Antibody mutants against a Myroides marinus tetratricopeptide repeat protein

The starting design is an antibody Fv that sits against a largely helical face of its target, a tetratricopeptide repeat-containing protein from Myroides marinus. All structures and binding changes here come from computer prediction, not from measurement.

Target sequence: MSIECIRHIENSCEIKQRLALEQESQNNYTVAINYYLEALGRIELLCSSYNAYIELGPSLYIQYIETSLKLAKLYKKEDHYDKYHAVIHKIKSFIINLKSTLNNNKTILNQLNSITEKIN

Starting design: VH: QVQLVQSGAEVKKPGSSVKVSCKTSGGSFRYFATNWVRQAPGQGPEWMGRVIPLFDTTNYAQKFQGRITITADKSTSTAYMELSSLTSEDTAIYYCARHYLPGNPSDFDYWGQGTLVTVSS VL: QSVLTQPPSASGTPGQRVTISCSGSSSNIGDNDANWYQHLPGTAPKLLMSSNGDRPSGVPARFSGSKSGTSASLAISGLRSEDEADYYCASIDRSIDGWVFGGGTKLTVL

Folding the sequences together gives this model.
Amino acid sequence: MSIECIRHIENSCEIKQRLALEQESQNNYTVAINYYLEALGRIELLCSSYNAYIELGPSLYIQYIETSLKLAKLYKKEDHYDKYHAVIHKIKSFIINLKSTLNNNKTILNQLNSITEKIN
Amino acid sequence: QVQLVQSGAEVKKPGSSVKVSCKTSGGSFRYFATNWVRQAPGQGPEWMGRVIPLFDTTNYAQKFQGRITITADKSTSTAYMELSSLTSEDTAIYYCARHYLPGNPSDFDYWGQGTLVTVSS
Amino acid sequence: QSVLTQPPSASGTPGQRVTISCSGSSSNIGDNDANWYQHLPGTAPKLLMSSNGDRPSGVPARFSGSKSGTSASLAISGLRSEDEADYYCASIDRSIDGWVFGGGTKLTVL
């Protein structure tokens, strides 16, 4: 993945997150969910590239977690409790793994701790 | 302790396919990339590709594009590599190896024991 | 032919110091650290030197790694007969968004 491709995917992800927030503010939760899913797909592509990790760093995993939690909130509002619980379970497990693996990165640890408090 | 256990040796005919398994025990599977690396007789190791179970994403070396498929089964902590259209040049020991995708540095901290695939008529 | 270049063989006598070179390019070792693997025939390859220069648990202190420009080097001091093995360098390569390996160096202890 080239630097130009990384930038394009980042820009696309930002657009989808903005559209999701706009729809969410208008209570169009089904449409907002779809935009968050599109944003997550882009974040997953970036998280799957050595070049993207080198360029952007572990903050990509914070974006993955935060966007996933925004999606979970809408699943709960739409009574999709099976999908809500699946996302929450996955994210809690991933945070535990990240804390143990990135234990020398204080900035990421502080962000993960803040997120954990909001989930509990 | 973490251990990667591969399926047993296989003898294949030219033109057929082989599917090698790699089961992770004693540690996390979902958060690690499982990579496939082969070593033909008298050759250095050759990276073939990887799967990332957390995201269900793959990346293949260009040489194998079109005839390799790497998959992951999160419920059994097992990765699979399937190579089609086999020739005698595919005779090699096939290894799985893992690395944690985030973090610095990225190293193959654990390897499977290897699977000998022999392609002969 | 391997993307990273290693000498095909190296040798030394017990107690001596041996260095194994690994030559790459700006897209691999030049941008990323190299890591090193020891391979004893009939066994799984074993991480010998991490990309950050650390030795994994169980690797003797007589193994060390270094990097300069687009090249990396593995040094073995106090050579022992048990060090006789194949040694491989590896690196992430930005041009393919993947991994590249050296051809390996067969170390003989005389």

Numbering runs sequentially along each chain. Binder residues are marked VH or VL, and unmarked residues belong to the target.

Tyr50 is surrounded by VH Arg50, VH His99, VL Ile92 and VL Trp99. Beside it, Ser48 hydrogen-bonds with VH Arg50 and VH Thr57, while VL Asp97 bonds to Ser49 and the backbone of Met1, Tyr50 and Asn51. VH Tyr31, VH Leu54 and VH Phe55 cover a patch that includes Cys47, Tyr64, Lys90 and Phe94, and the third VH loop reaches Tyr61, Asn97 and Thr101. Each mutant is compared with the baseline, the best design so far, which at first is the starting design.

Is the mutant with VH arginine 50 to threonine and VH phenylalanine 55 to leucine predicted to bind more strongly than the baseline?

Result: No, far more weakly, and the baseline stays. VH Arg50 bonds to the Ser48 backbone and lies against Tyr50, while VH Phe55 rests on Glu44, Cys47 and Tyr64. The mutant has no reliable placement on the target. Shorter side chains may fail to reach these partners, but the two effects cannot be separated.

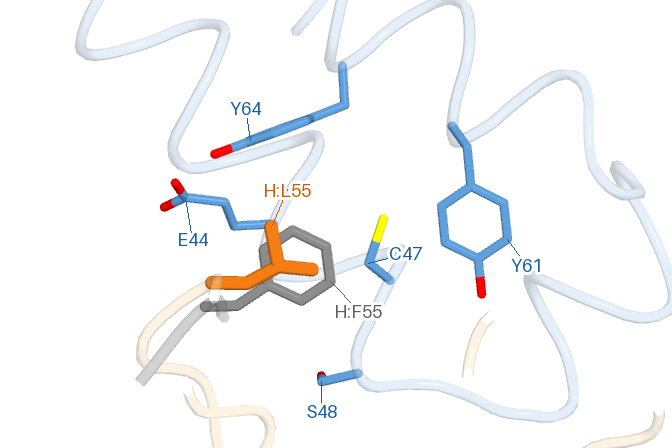
VH phenylalanine 55 to leucine near Glu44, Cys47 and Tyr64, with the old side chain gray, the new one orange and target residues blue. The close-ups each come from a single predicted structure, whose polar contacts are dashed; the text follows the consensus of the predictions, so the two can differ.

Might VH glycine 103 to leucine be expected to weaken binding?

Result: No; it should bind far better, and this mutant becomes the baseline. Glycine only grazes Tyr53, whereas leucine packs against both Tyr53 and Tyr61. VH Asn104 also gains contact with Ile54. A hydrophobic side chain probably fills space beside the aromatic rings that glycine leaves empty.

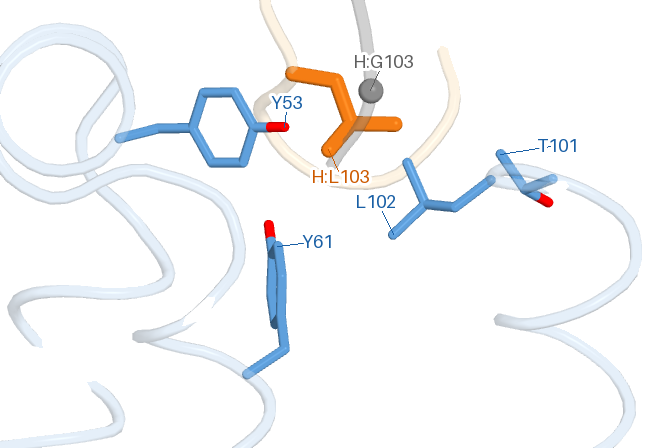
VH glycine 103 to leucine, with Tyr53, Tyr61, Thr101 and Leu102.

How do VH tyrosine 100 to proline and VL tryptophan 99 to methionine look for binding?

Result: Promising: predicted binding improves, and both join the baseline. Proline gives up the tyrosine's hydrogen bond to Asn97 and only brushes Thr101. Methionine keeps the packing on Tyr50 without tryptophan's hydrogen bond. In return, VH Pro102 gains Leu98 and Thr101, and VH Asn59 bonds to the Ser48 backbone. VH Leu103 leaves Tyr53 and now lies against Ser48, Ser49 and Tyr50. A better-seated loop may outweigh the lost bonds, though neither mutation can be credited alone.

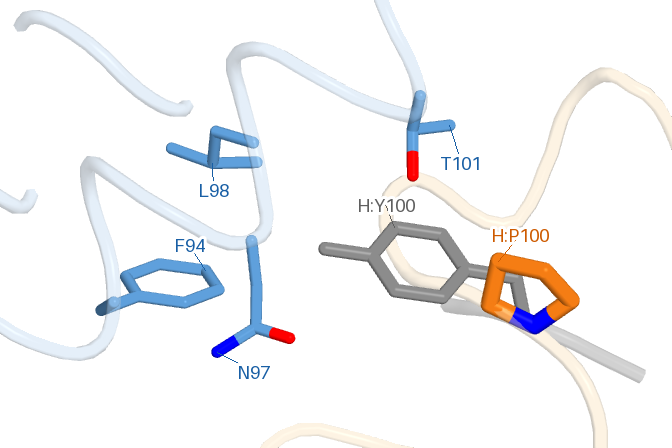
VH tyrosine 100 to proline, with Phe94, Asn97, Leu98 and Thr101.

Do VH phenylalanine 32 to glycine and VH leucine 103 to histidine give a stronger predicted binder?

Result: No, a weaker one, so neither is kept. The phenylalanine has only marginal contact with Asn97, and glycine has no consistent partner. Histidine leaves the leucine's site to bond with the Thr101 backbone, and VH His99 loses Tyr50. New contacts to Tyr50 from VH Asn35 and VH Trp47 apparently do not compensate.

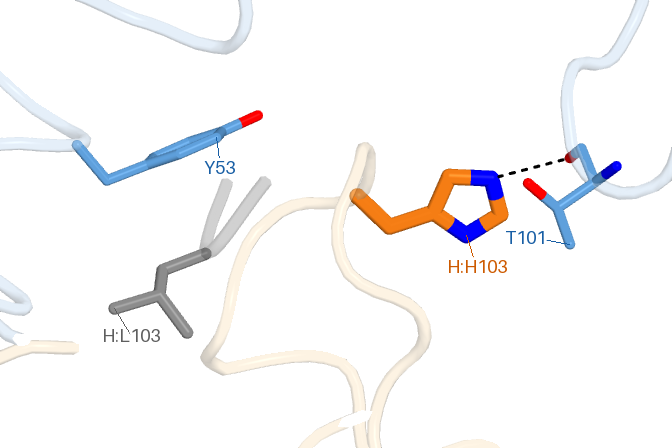
VH leucine 103 to histidine near Tyr53 and Thr101, with the old binder laid onto the new pose.

Might VH serine 28 to arginine be expected to bind more poorly?

Result: No; binding should be similar, and the baseline stands. Serine just reaches Asn97, and arginine finds no stable contact. VH Arg30 loses Lys90 and VH Leu101 loses Phe94, at little apparent cost. This position seems to lie at the rim of the interface.

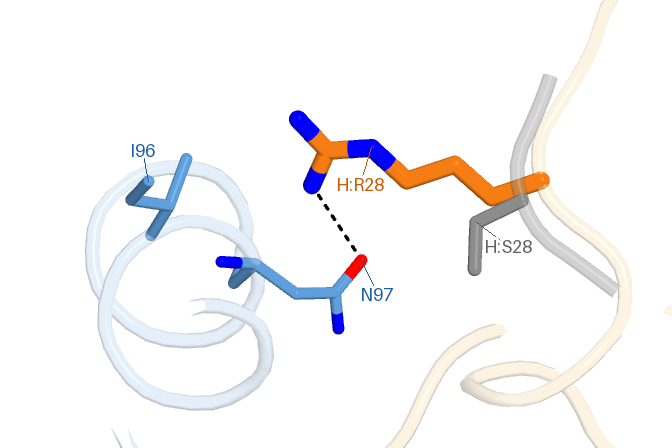
VH serine 28 to arginine, with Ile96 and Asn97.

What is the outlook for binding with VH tyrosine 31 to lysine and VL arginine 94 to methionine?

Result: Poor; predicted binding deteriorates sharply, and both are dropped. The tyrosine covers Ser93, Phe94 and Asn97, but lysine retains only Asn97. Methionine preserves the arginine's backbone bond to Asn51 and its packing on Asn51 and Ile54. The binder shifts, and VH Leu101 loses Tyr61. The missing aromatic ring is the likelier cause, although it is not tested alone.

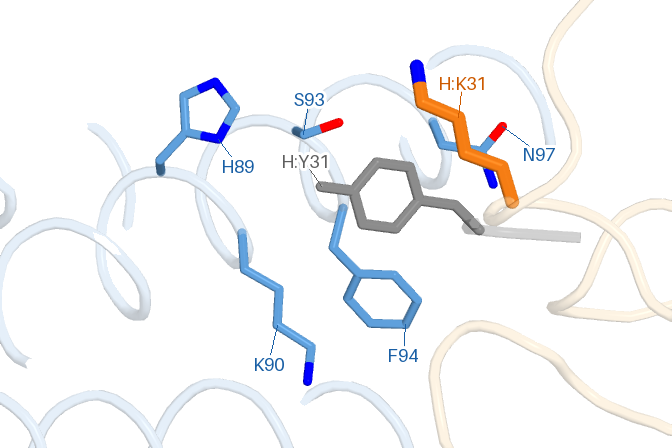
VH tyrosine 31 to lysine, with Lys90, Ser93, Phe94 and Asn97.

Is the mutant with VH leucine 101 to phenylalanine and VL aspartate 97 to phenylalanine predicted to be a stronger binder?

Result: No, a much weaker one, and it is set aside. In the baseline, the leucine fits against Tyr61 and Phe94, and the aspartate bonds to Met1, Ser49, Tyr50 and Asn51. The mutant cannot be placed with confidence. A phenyl ring cannot replace those hydrogen bonds, and the other ring may crowd the leucine's site.

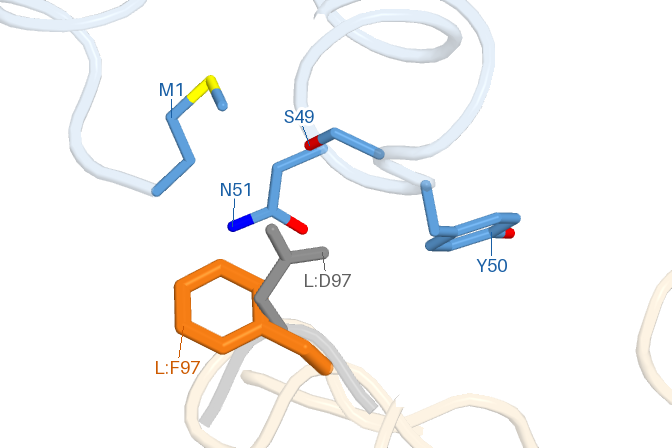
VL aspartate 97 to phenylalanine, with Met1, Ser49, Tyr50 and Asn51.

Might VL aspartate 97 to tyrosine, on its own, be expected to impair binding?

Result: Yes, far poorer binding is expected, and the aspartate stays. Again no dependable pose emerges. A compact carboxylate can accept hydrogen bonds from several backbone amides at once, which a bulky ring with one hydroxyl probably cannot match. This suggests that losing the aspartate could also account for the preceding result.

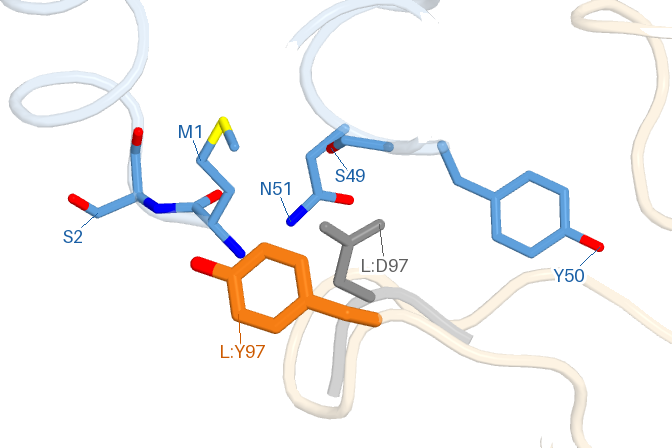
VL aspartate 97 to tyrosine near Met1, Ser49, Tyr50 and Asn51, with the mutant laid onto the earlier design's pose.

How do VH leucine 54 to valine and VL asparagine 32 to valine look for binding?

Result: Promising: computed binding improves, and both are carried forward. VH Val54 keeps the leucine's contacts with Lys90 and Phe94, and VL Val32, like the asparagine, only skims Ile54. The gain appears at VH Phe55, which adds Tyr61 and Phe94. A smaller neighbor may let that ring settle in, but either mutation could contribute.

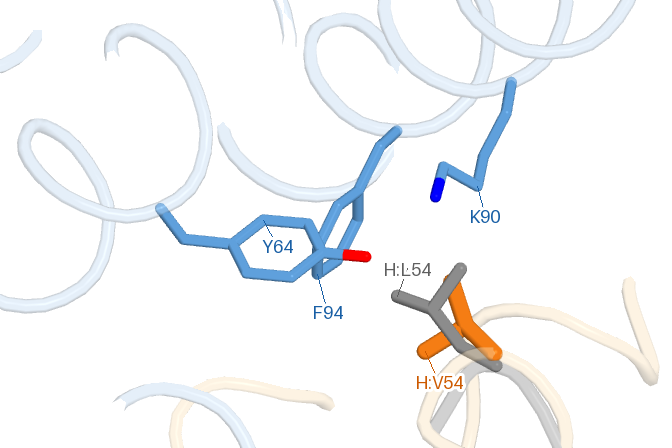
VH leucine 54 to valine, with Tyr64, Lys90 and Phe94.

Do VH valine 54 to leucine and VL glycine 98 to leucine strengthen predicted binding?

Result: No, they weaken it greatly, and the baseline holds. The restored leucine still meets Lys90 and Phe94, but VH Phe55 loses Phe94. VL Leu98 does not keep glycine's faint contact with Tyr50, VH His99 stops packing there, and VH Asn59 loses its bond to Ser48. Since earlier baselines tolerate VH Leu54, suspicion falls on replacing the glycine, which may shape the loop carrying VL Asp97.

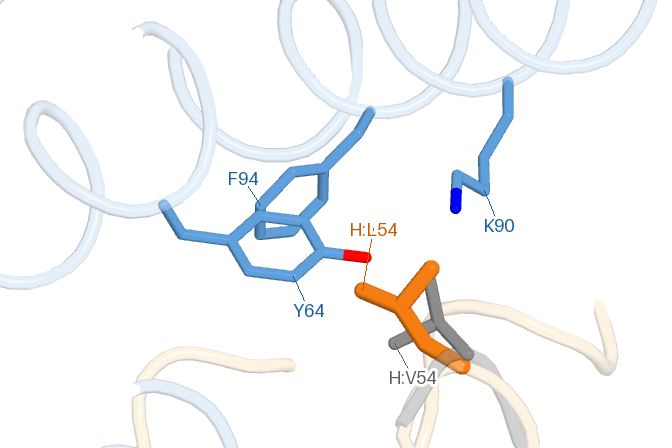
VH valine 54 to leucine, with Tyr64, Lys90 and Phe94.

Might VH leucine 101 to alanine with VL isoleucine 92 to aspartate be expected to bind more poorly?

Result: Yes, much poorer binding is expected, and neither is kept. Alanine loses the leucine's packing on Tyr61 and Phe94 and its backbone bond to Thr101. Aspartate still touches Tyr50, but sets a charge where a hydrophobic group lay, and VH His99 loses its bond to that residue. Both mutations plausibly cost nonpolar packing.

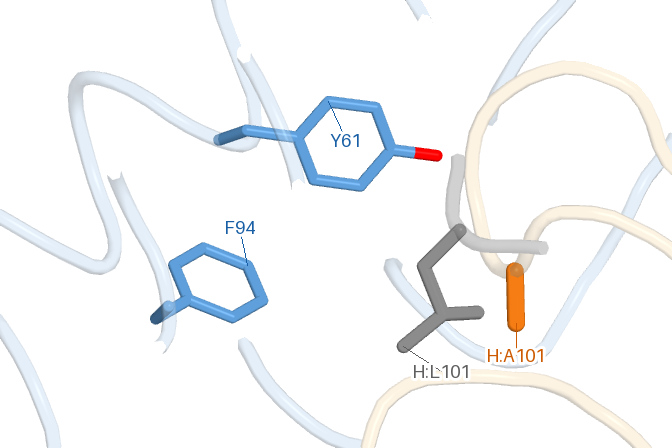
VH leucine 101 to alanine, with Tyr61 and Phe94.

What is the outlook for binding with VH proline 100 to valine and VL glycine 98 to serine?

Result: Poor; modelled binding falls steeply, and the baseline remains. Valine packs more fully on Thr101 than proline does, and serine, like glycine, hardly meets Tyr50. These local contacts do not explain the decline. Elsewhere, the bonds from VH Thr57 to Ser48 and from VH His99 to Tyr50 disappear, perhaps because proline and glycine help set the loop shapes.

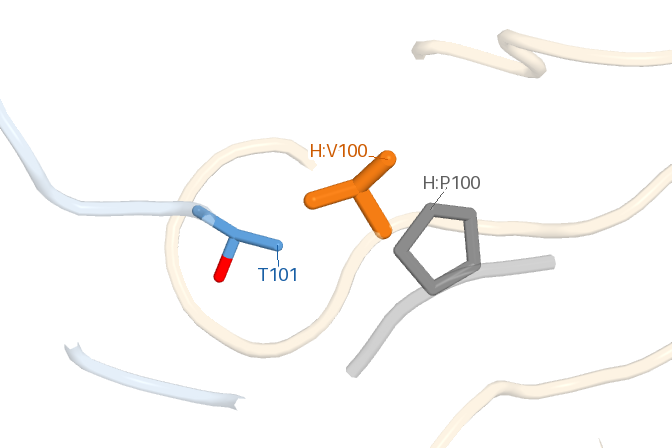
VH proline 100 to valine, with Thr101.

Is VH leucine 103 to aspartate predicted to give a stronger binder?

Result: No, a far weaker one, so the leucine stays. Aspartate abandons Ser48, Ser49 and Tyr50 for Leu102, while VH Pro102 loses Thr101 and VH Asn104 loses Tyr53. Burying a charge in the leucine's site is probably costly enough to rearrange the loop.

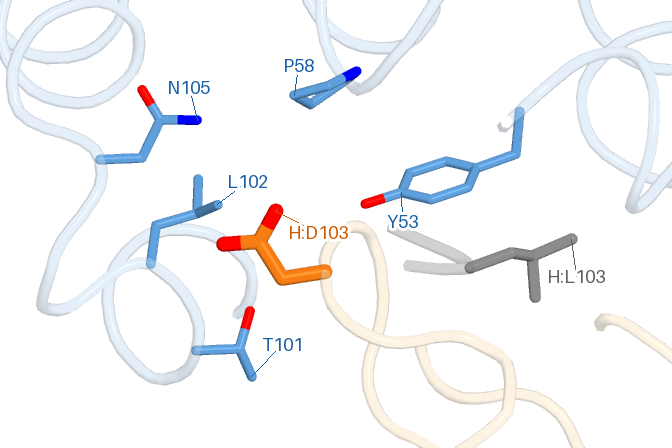
VH leucine 103 to aspartate near Tyr53, Thr101 and Leu102, with the old binder laid onto the new pose.

Might VH proline 102 to glycine and VH leucine 103 to asparagine be expected to reduce binding?

Result: Yes, poorer binding is expected, and both are dropped. Proline nestles among Tyr53, Tyr61, Leu98, Thr101 and Leu102, all of which glycine merely grazes. Asparagine turns to the Thr101 backbone, as histidine does, and the bonds from VH Thr57 and VH His99 are lost. Reduced packing at either position could be responsible.

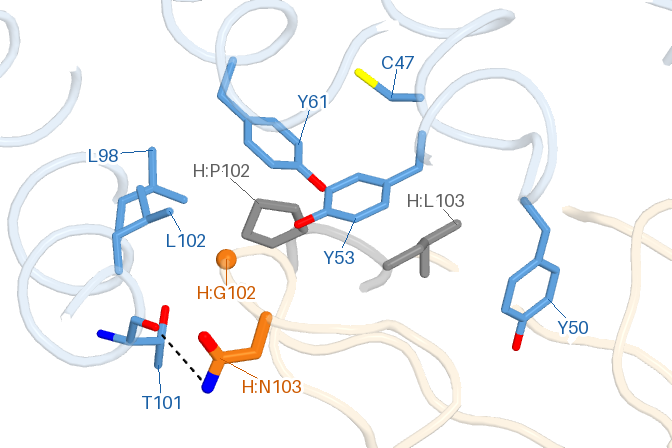
VH proline 102 to glycine and VH leucine 103 to asparagine, with Tyr50, Tyr53, Tyr61, Leu98, Thr101 and Leu102.

The best design overall carries VH Val54, VH Pro100, VH Leu103, VL Val32 and VL Met99. Its interface is modelled with confidence, and it is predicted to bind far better than the start.

Final design: VH: QVQLVQSGAEVKKPGSSVKVSCKTSGGSFRYFATNWVRQAPGQGPEWMGRVIPVFDTTNYAQKFQGRITITADKSTSTAYMELSSLTSEDTAIYYCARHPLPLNPSDFDYWGQGTLVTVSS VL: QSVLTQPPSASGTPGQRVTISCSGSSSNIGDVDANWYQHLPGTAPKLLMSSNGDRPSGVPARFSGSKSGTSASLAISGLRSEDEADYYCASIDRSIDGMVFGGGTKLTVL

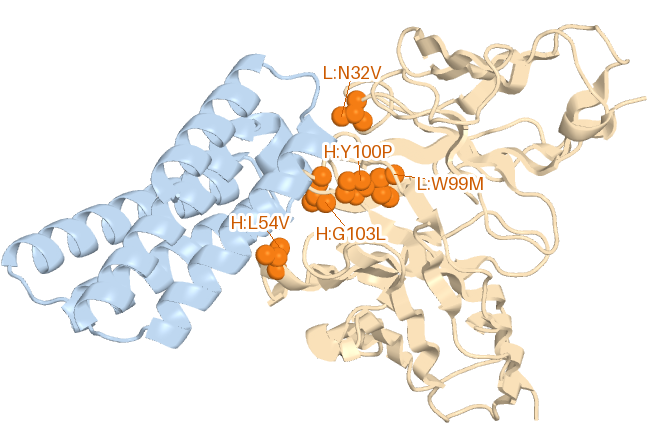
The final complex, with the target pale blue, the binder pale orange and the side chains that differ from the start as orange spheres.

For this target, the predictions favor a polar anchor beside broad hydrophobic packing. The clearest evidence, from single mutations, supports aspartate at VL 97, bonding to Met1 and Ser49 through Asn51, and leucine at VH 103. The hydrogen bonds from VH Arg50, VH Thr57 and VH His99 to Ser48 and Tyr50 also appear worth preserving.

Paired mutations suggest, less firmly, aromatic rings at VH 31 and VH 55 and leucine at VH 101 around Phe94, proline at VH 102 between Tyr61 and Leu98, and a nonpolar side chain at VL 92 against Tyr50. They also favor compact valine at VH 54, with proline at VH 100 and glycine at VL 98, probably for loop shape. The predictions argue against aromatic rings at VL 97, polar or charged residues at VH 103, and trimming the side chains that carry the packing.